The surface this binder covered was a largely hydrophobic patch on an ArsR family transcriptional regulator from Spirochaetota, formed by the N-terminal tail, the helix that follows it and a helical stretch much later in the chain. The structures and binding effects described here were all model predictions, and experiments might tell a different story.

The target sequence: MITFKYGEALVWAVRDPERSRIIRLLAERRAHVSDIEQELGIPAHRVVSHLELLASVNLVEHTVTADTYPEYTVSRSMRPLINNYLAIGTQQTGENYPRARS

The starting binder, a 90-residue miniprotein: DEPIEVSELDFDELFDMFAEMNKEDPEVVENVEELKKNPGFRRALRETLEKVVEDEEKKRGRRLTRRENIMFFFGLLQFAVFLLGLAKRQ

Computed backbone of the complex, before any changes:
Amino acid sequence: MITFKYGEALVWAVRDPERSRIIRLLAERRAHVSDIEQELGIPAHRVVSHLELLASVNLVEHTVTADTYPEYTVSRSMRPLINNYLAIGTQQTGENYPRARS
Amino acid sequence: DEPIEVSELDFDELFDMFAEMNKEDPEVVENVEELKKNPGFRRALRETLEKVVEDEEKKRGRRLTRRENIMFFFGLLQFAVFLLGLAKRQ
Repeated sequence: MITFKYGEALVWAVRDPERSRIIRLLAERRAHVSDIEQELGIPAHRVVSHLELLASVNLVEHTVTADTYPEYTVSRSMRPLINNYLAIGTQQTGENYPRARS
Repeated sequence: DEPIEVSELDFDELFDMFAEMNKEDPEVVENVEELKKNPGFRRALRETLEKVVEDEEKKRGRRLTRRENIMFFFGLLQFAVFLLGLAKRQ
């Protein structure tokens, strides 16, 4: 087992099924806590706890709009890797993504 | 010990090193080889690593060393291997 603290934190953050579902939703669109609660059936107070944990490892970030609640999305820095992961899942049934043969 | 740019890392060498460290886990080795050969993944990894290292350098107020860059590379690769494993089990 490798012991890279950074990688362990990321893995641990997404091992939770609720946090994994939140990441998938936020990779597709920006959302408020209430949207996540409604879409995924996760109580708002638990959604907030999950978002704080995901933010602590830089998997999600929020934008502050002038007059409303924060809108969350996948972290800009992690987005290329997360987008690639989602594409890999799609590629198992589609062909939008070239693969090396060999 | 000395500062380095992400662009100076030999990604092929680091992929192979990661696979060797995990040689007792055939699934990990297979997943690493699959990711190593994937141009889209390699671009995503490089882009993500560059941003992550830049953010960390701002937090620390200094450039990261080669060893520190490699540790972030391995952390991101560890994460990506985990995600690929999840995708395959779905």

The binder's fourth helix lay across the patch, with Phe79 among the target's Leu10, Val11, Val14, Leu59, Met78 and Ile82. Its third helix ran along target residues 77 to 84, and its first met the target's Phe4. At each step, a script made one or more mutations in the incumbent, the best binder so far.

Step 1 set Lys37Thr in the second helix, with Leu84Ala and Ala87Val in the fourth, against the starting design, and predicted binding came out about even. Position 37 had no lasting target contact either way. Shortening Leu84 gave up a faint touch on the target's Ile88, while Val87 settled against the target's Tyr85. These looked like small trades at the rim, and none was kept.

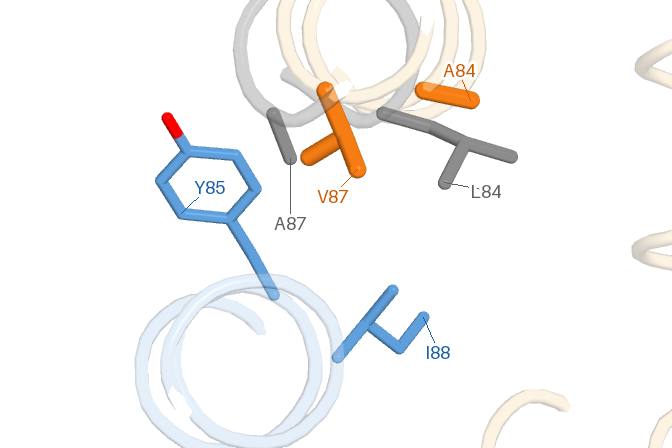
Ala87Val and Leu84Ala near the target's Tyr85 and Ile88, with old side chains in gray, new ones in orange and target residues in blue. Here and below, any dashes link polar atoms that lie close in one sampled model; the text counts only contacts that most of the models share.

Carrying Phe41Trp, Ala44Phe and Phe82Leu, the binder in step 2 was predicted to attach far less firmly. In the third helix, Phe41 had rested on the target's Leu81 and Asn84, and Ala44 on its Pro80 and Asn84. In the fourth, Phe82 had covered the target's Val11, Val14 and Arg15. The variant could not be placed reliably, so its contacts offered no explanation, though crowding along the third helix was one possibility.

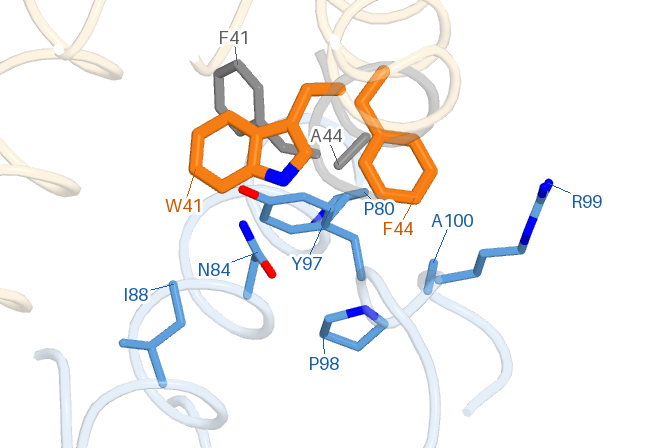
Ala44Phe and Phe41Trp, with target residues including Pro80, Asn84 and Ile88.

With Met21Val, Asn38Ile and Leu76Tyr applied in step 3, modelled binding was sharply reduced. Position 21, in the first helix, moved from the target's Phe4 to its Ile2, and Ile38, in a loop, found the target's Ile88. In the fourth helix, Leu76 had fitted among the target's Tyr6, Met78 and Leu81; tyrosine exchanged Tyr6 for Leu10. A large, polar-tipped ring may have suited that oily site poorly, but the blame could not be assigned to one mutation.

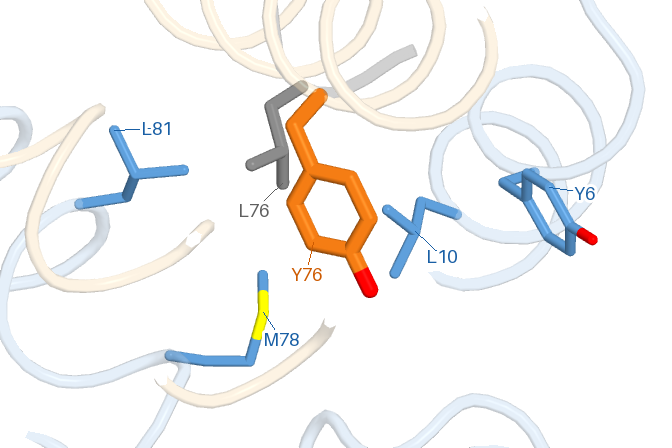
Leu76Tyr among the target's Tyr6, Leu10, Met78 and Leu81.

Once Ala80Trp was in the fourth helix, in step 4, predicted affinity was much lower. Alanine had only grazed the target's Leu81, and tryptophan pressed against both Leu81 and Asn84. Meanwhile the binder's third helix lost its Phe41 contact with Asn84, its Glu47 contact with Pro80 and its Thr48 hydrogen bond to the Leu81 backbone. The big ring probably wedged that helix away from the target.

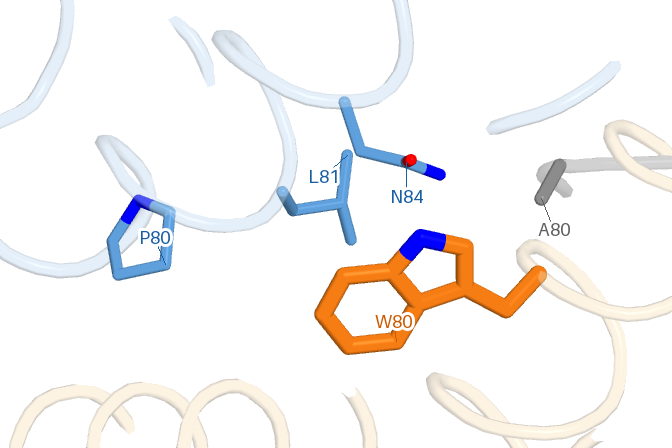
Ala80Trp beside the target's Pro80, Leu81 and Asn84.

Relative to the incumbent, Lys51Leu in step 5 strengthened the predicted association. This third-helix lysine had touched only the target's Ser77, whereas leucine also reached Arg76 and Pro80. A hydrophobic side chain plausibly suited the proline ring and the arginine's carbon stem, and it removed a positive charge near that arginine. The variant became the incumbent.

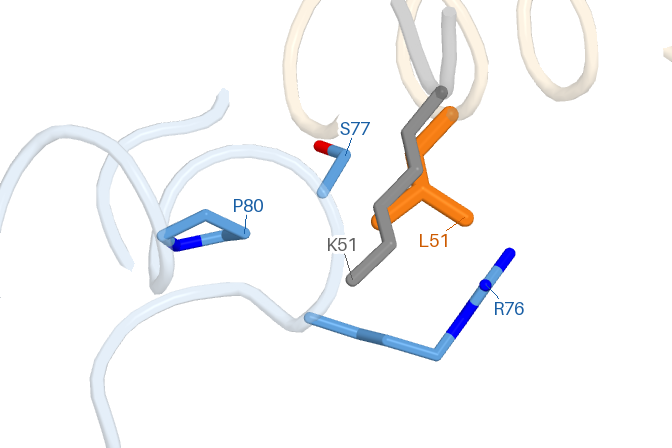
Lys51Leu with the target's Arg76, Ser77 and Pro80.

Step 6 pitted Leu51Ile, Leu84Phe and Lys88Ser against that design, and the predicted advantage went to the incumbent. Isoleucine held the target's Ser77 but let go of Arg76 and Pro80, while binder positions 84 and 88, in the fourth helix, stayed clear of the target. Isoleucine branches closer to the backbone than leucine, so shape may have mattered as well as oiliness, although that mutation was not tried alone.

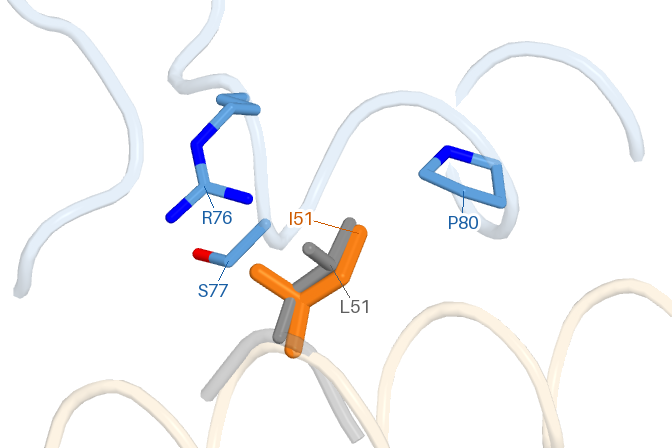
Leu51Ile with the target's Arg76, Ser77 and Pro80.

Carrying Asn22Gln, Gln78Glu and Leu86Arg, the step 7 binder was expected to attach more firmly. In the first helix, Asn22 had made no lasting contact, but the longer glutamine lay against the target's Met1 and Ile2 and hydrogen-bonded to the Ile2 backbone.

In the fourth helix, Gln78 had leaned on the target's Phe4 and Gly7. Glutamate touched Met1, Thr3 and Gly7 and hydrogen-bonded to the backbone of Phe4 and Glu8, fitting chemistry for the start of a target helix, where amide groups often lack partners. Arg86 replaced leucine's slight contact with the target's Tyr85 with hydrogen bonds to Ser20 and the Val14 backbone. Any of the three could have helped, and all passed into the new incumbent.

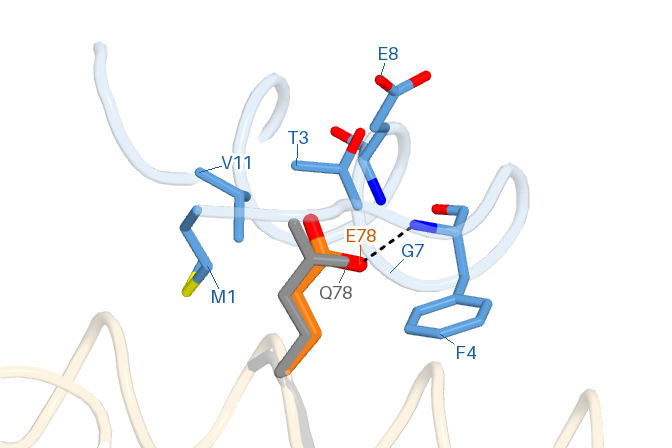
Gln78Glu with the target's Met1, Thr3, Phe4, Gly7, Glu8 and Val11.

With Phe82Tyr applied in step 8, predicted binding was roughly maintained. The ring still covered the target's Val11 and Val14, though it lost Arg15, and the binder's Gln22 slipped off Met1. The added hydroxyl seemed to bring no net benefit, and phenylalanine stayed.

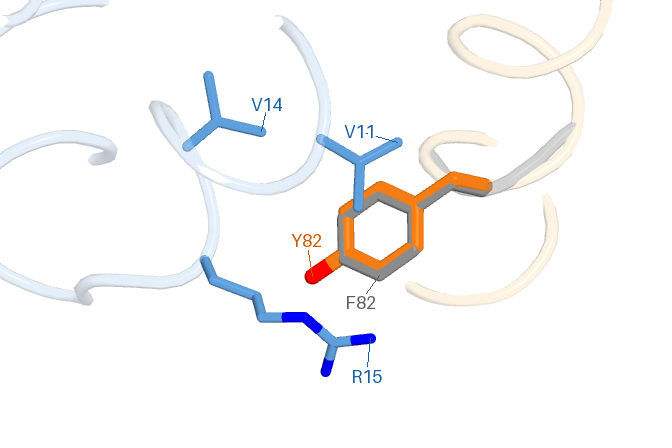
Phe82Tyr with the target's Val11, Val14 and Arg15.

Once Gln90Ala was in the sequence, in step 9, computed affinity was essentially unchanged. The backbone of this terminal binder residue had hydrogen-bonded to the target's Arg99, and that bond disappeared. A bond between flexible chain ends was probably worth little. The incumbent stood.

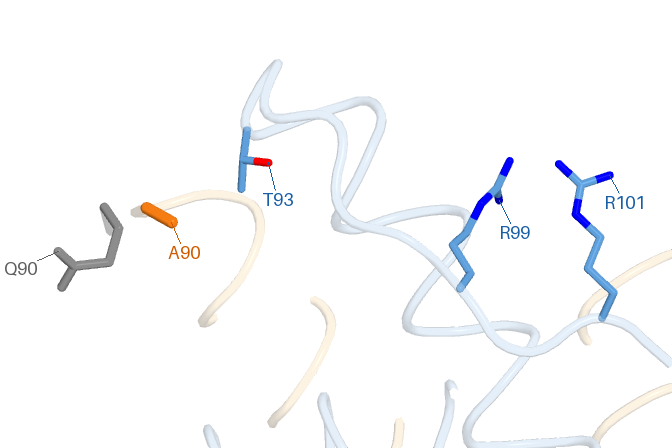
Gln90Ala near the target's Thr93, Arg99 and Arg101.

In step 10, Arg89Thr did not appreciably alter the predicted association. Neither residue, at the end of the fourth helix, engaged the target, so the lost charge apparently mattered little. Arginine remained.

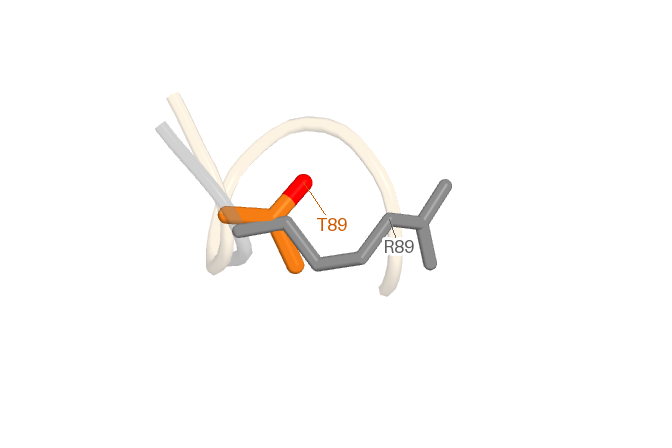
Arg89Thr, with no target residue close enough to be drawn.

Step 11 matched Gln22Tyr, Phe82Ile and Leu83Met against the incumbent, which held a large predicted advantage. Tyr22 lost glutamine's whole grip on the target's tail, and the binder's Phe18, Val28 and Glu78 also shed contacts there. Ile82 reached only the target's Val11. Next door, Met83 kept leucine's contact with the target's Tyr85 and added Val14, apparently too little to offset damage in two places.

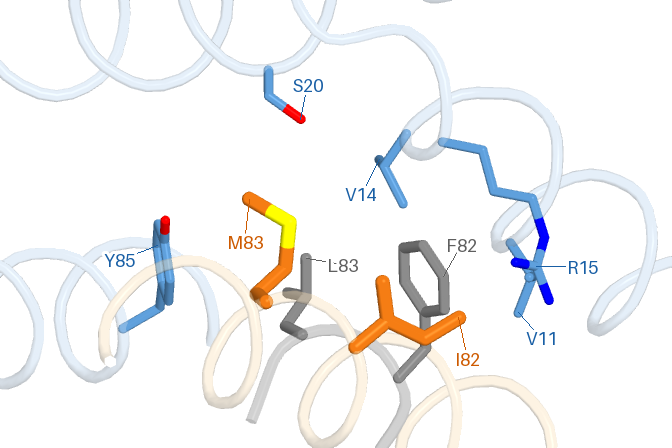
Phe82Ile and Leu83Met with the target's Val11, Val14, Arg15, Ser20 and Tyr85.

Carrying Asp25Ser, the binder in step 12 was predicted to hold on about as firmly as before. Both versions of this loop residue merely brushed the target's Met1, leaving little to gain or lose, and aspartate was retained.

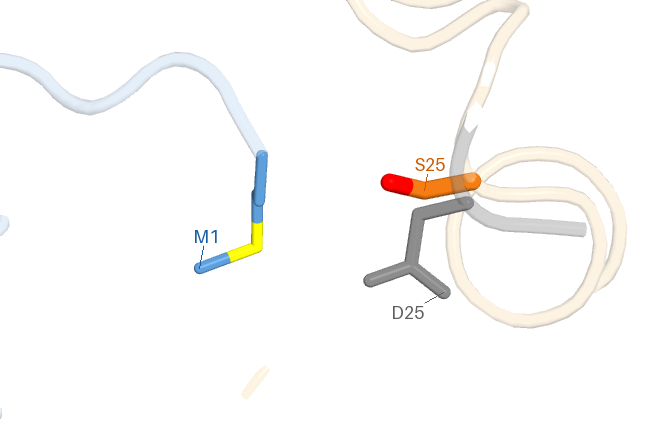
Asp25Ser near the target's Met1.

With Phe72Leu applied in step 13, modelled binding stayed about level. Leucine rested against the target's Tyr6 as phenylalanine had, suggesting that this fourth-helix site did not require a ring. The incumbent was unchanged.

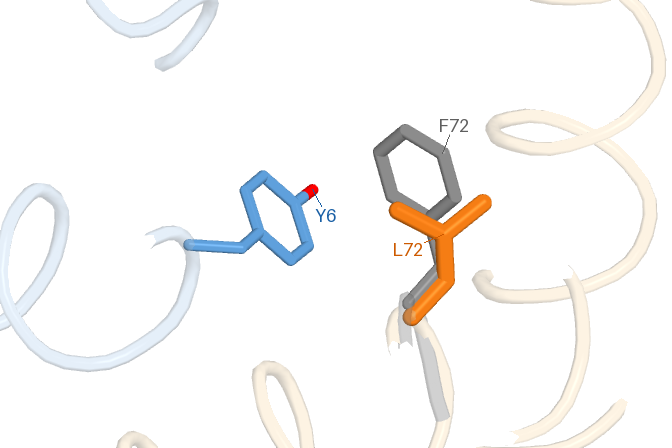
Phe72Leu beside the target's Tyr6.

Once Phe82Leu was introduced alone, in step 14, predicted affinity was far lower. Leucine kept the target's Val11 but lost Val14 and Arg15, and the binder's Phe79 came away from the target's Leu81. Since tyrosine had given up Arg15 without penalty, the likelier requirement was a ring broad enough to span both valines. The same swap that was harmless at position 72 was costly here, and it may have contributed to the drop in step 2.

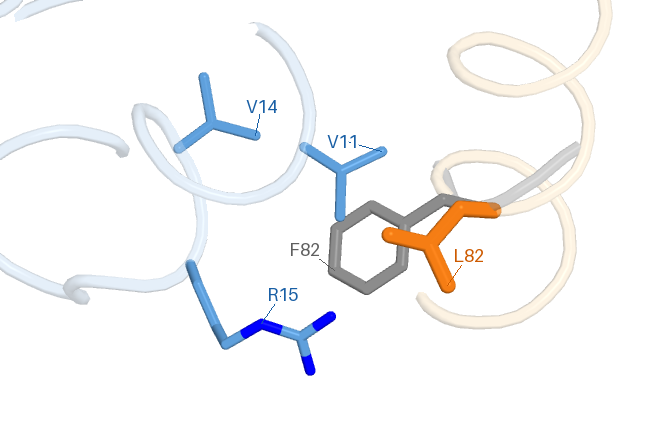
Phe82Leu with the target's Val11, Val14 and Arg15.

Relative to the incumbent, Asp25Leu, Phe82Leu and Gln90His together weakened the predicted association in step 15. Leu82 again missed the target's Val14 and Arg15, though both it and Leu25 now touched Met1. His90 lost the link to the target's Arg99, and the binder's Leu51 left Pro80. The extra packing around Met1 may explain why the loss was milder than with Phe82Leu alone.

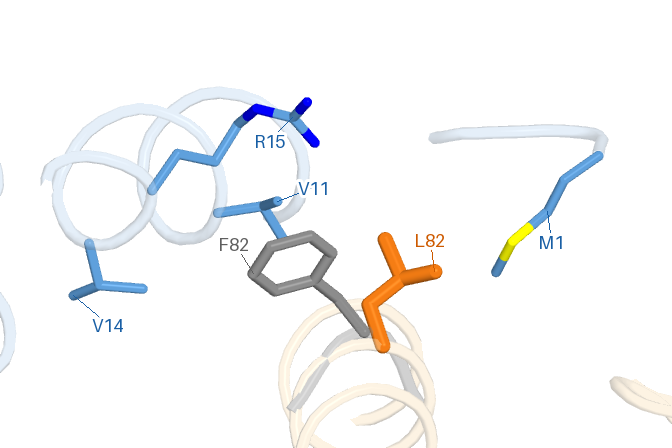
Phe82Leu with the target's Met1, Val11, Val14 and Arg15.

Step 16 compared Gln22Leu, Gly40Gln and Phe82Met with the incumbent, and the prediction favored the incumbent. Leu22 still touched the target's Ile2, but lost Met1 and could not form glutamine's hydrogen bond. In the third helix, Gly40's backbone hydrogen bond to the target's Asn84 gave way to a glancing contact. Met82, like the other ringless replacements, missed the target's Val14. Each change could have cost something.

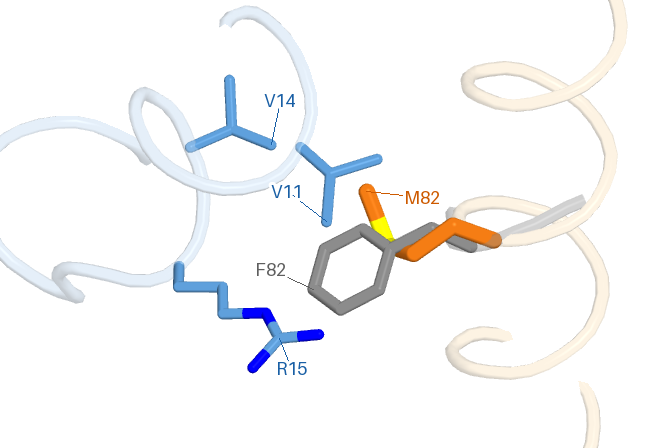
Phe82Met with the target's Val11, Val14 and Arg15.

Carrying Arg89Trp, the step 17 binder was expected to attach with about equal firmness. Even tryptophan found no target partner from this position, and it was not adopted.

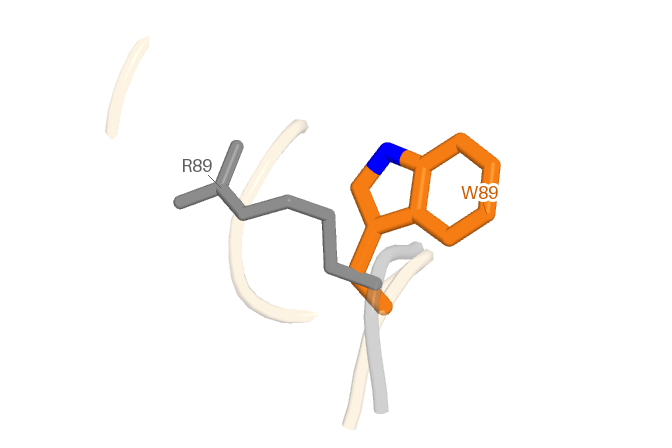
Arg89Trp, with no target residue near enough to be drawn.

With Leu45Arg, Leu76Phe and Gln90Met applied in step 18, predicted binding was greatly reduced. Arg45 gave up a light third-helix contact with the target's Leu81, and Met90 lost the Arg99 bond. Phe76 kept the target's Met78 and Leu81 but, like tyrosine before it, lost Tyr6. The binder's Ala44, Glu47 and Thr48 also lost interactions with the target. Either the new charge or the bulkier ring might have unseated the third helix.

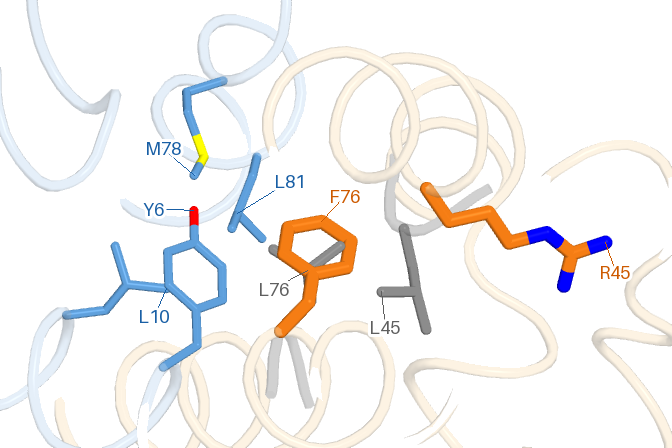
Leu76Phe and Leu45Arg with the target's Tyr6, Leu10, Met78 and Leu81.

Once Met21Phe was in the first helix, in step 19, computed affinity was about the same. Phenylalanine met the target's Phe4 just as methionine had, a contact the shorter valine had missed. Reach seemed to matter more than aromatic character, and methionine stayed.

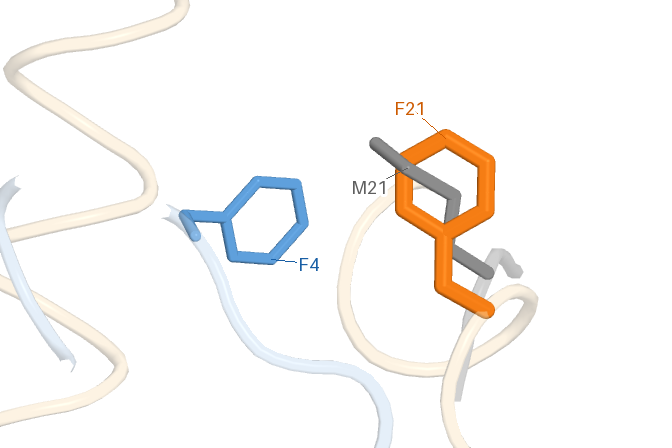
Met21Phe against the target's Phe4.

The best design overall was the step 7 variant, carrying Asn22Gln, Lys51Leu, Gln78Glu and Leu86Arg. It was predicted to bind better than the start, with a confidently modelled interface that also included a salt bridge from the binder's Asp55 to the target's Arg76.

The final sequence: DEPIEVSELDFDELFDMFAEMQKEDPEVVENVEELKKNPGFRRALRETLELVVEDEEKKRGRRLTRRENIMFFFGLLEFAVFLLGRAKRQ

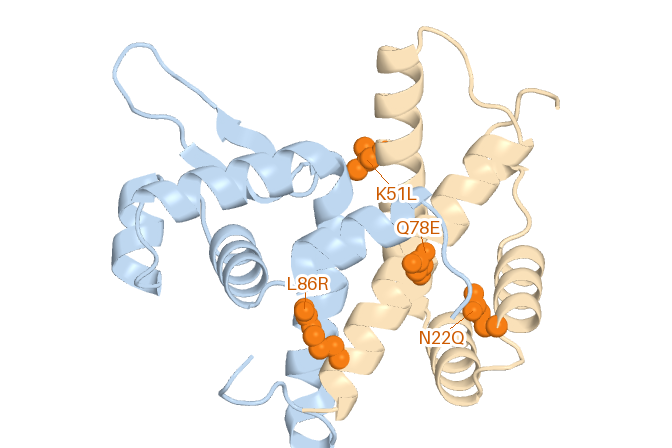
The whole final complex, with the target in pale blue, the binder in pale orange and the side chains that differ from the start as orange spheres.

For this target, the predictions favored a closely fitted hydrophobic center. On the binder, that meant Phe79 in the middle (never varied), an aromatic ring at 82 across the target's Val11 and Val14, leucine at 51 against its Arg76 and Pro80, and probably leucine at 76. Binder positions 21 and 72 each accepted another sizable hydrophobic residue. Around that center, the predictions favored Gln22, Glu78 and Arg86 as a set, each hydrogen-bonding to target backbone.

They argued against ringless side chains at binder position 82 and against bulk at 80, where alanine left room for the third helix to sit close. Less certainly, they also discouraged larger rings at 41, 44 and 76 and a charge at 45. Single mutations at binder positions 25, 89 and 90 made little predicted difference.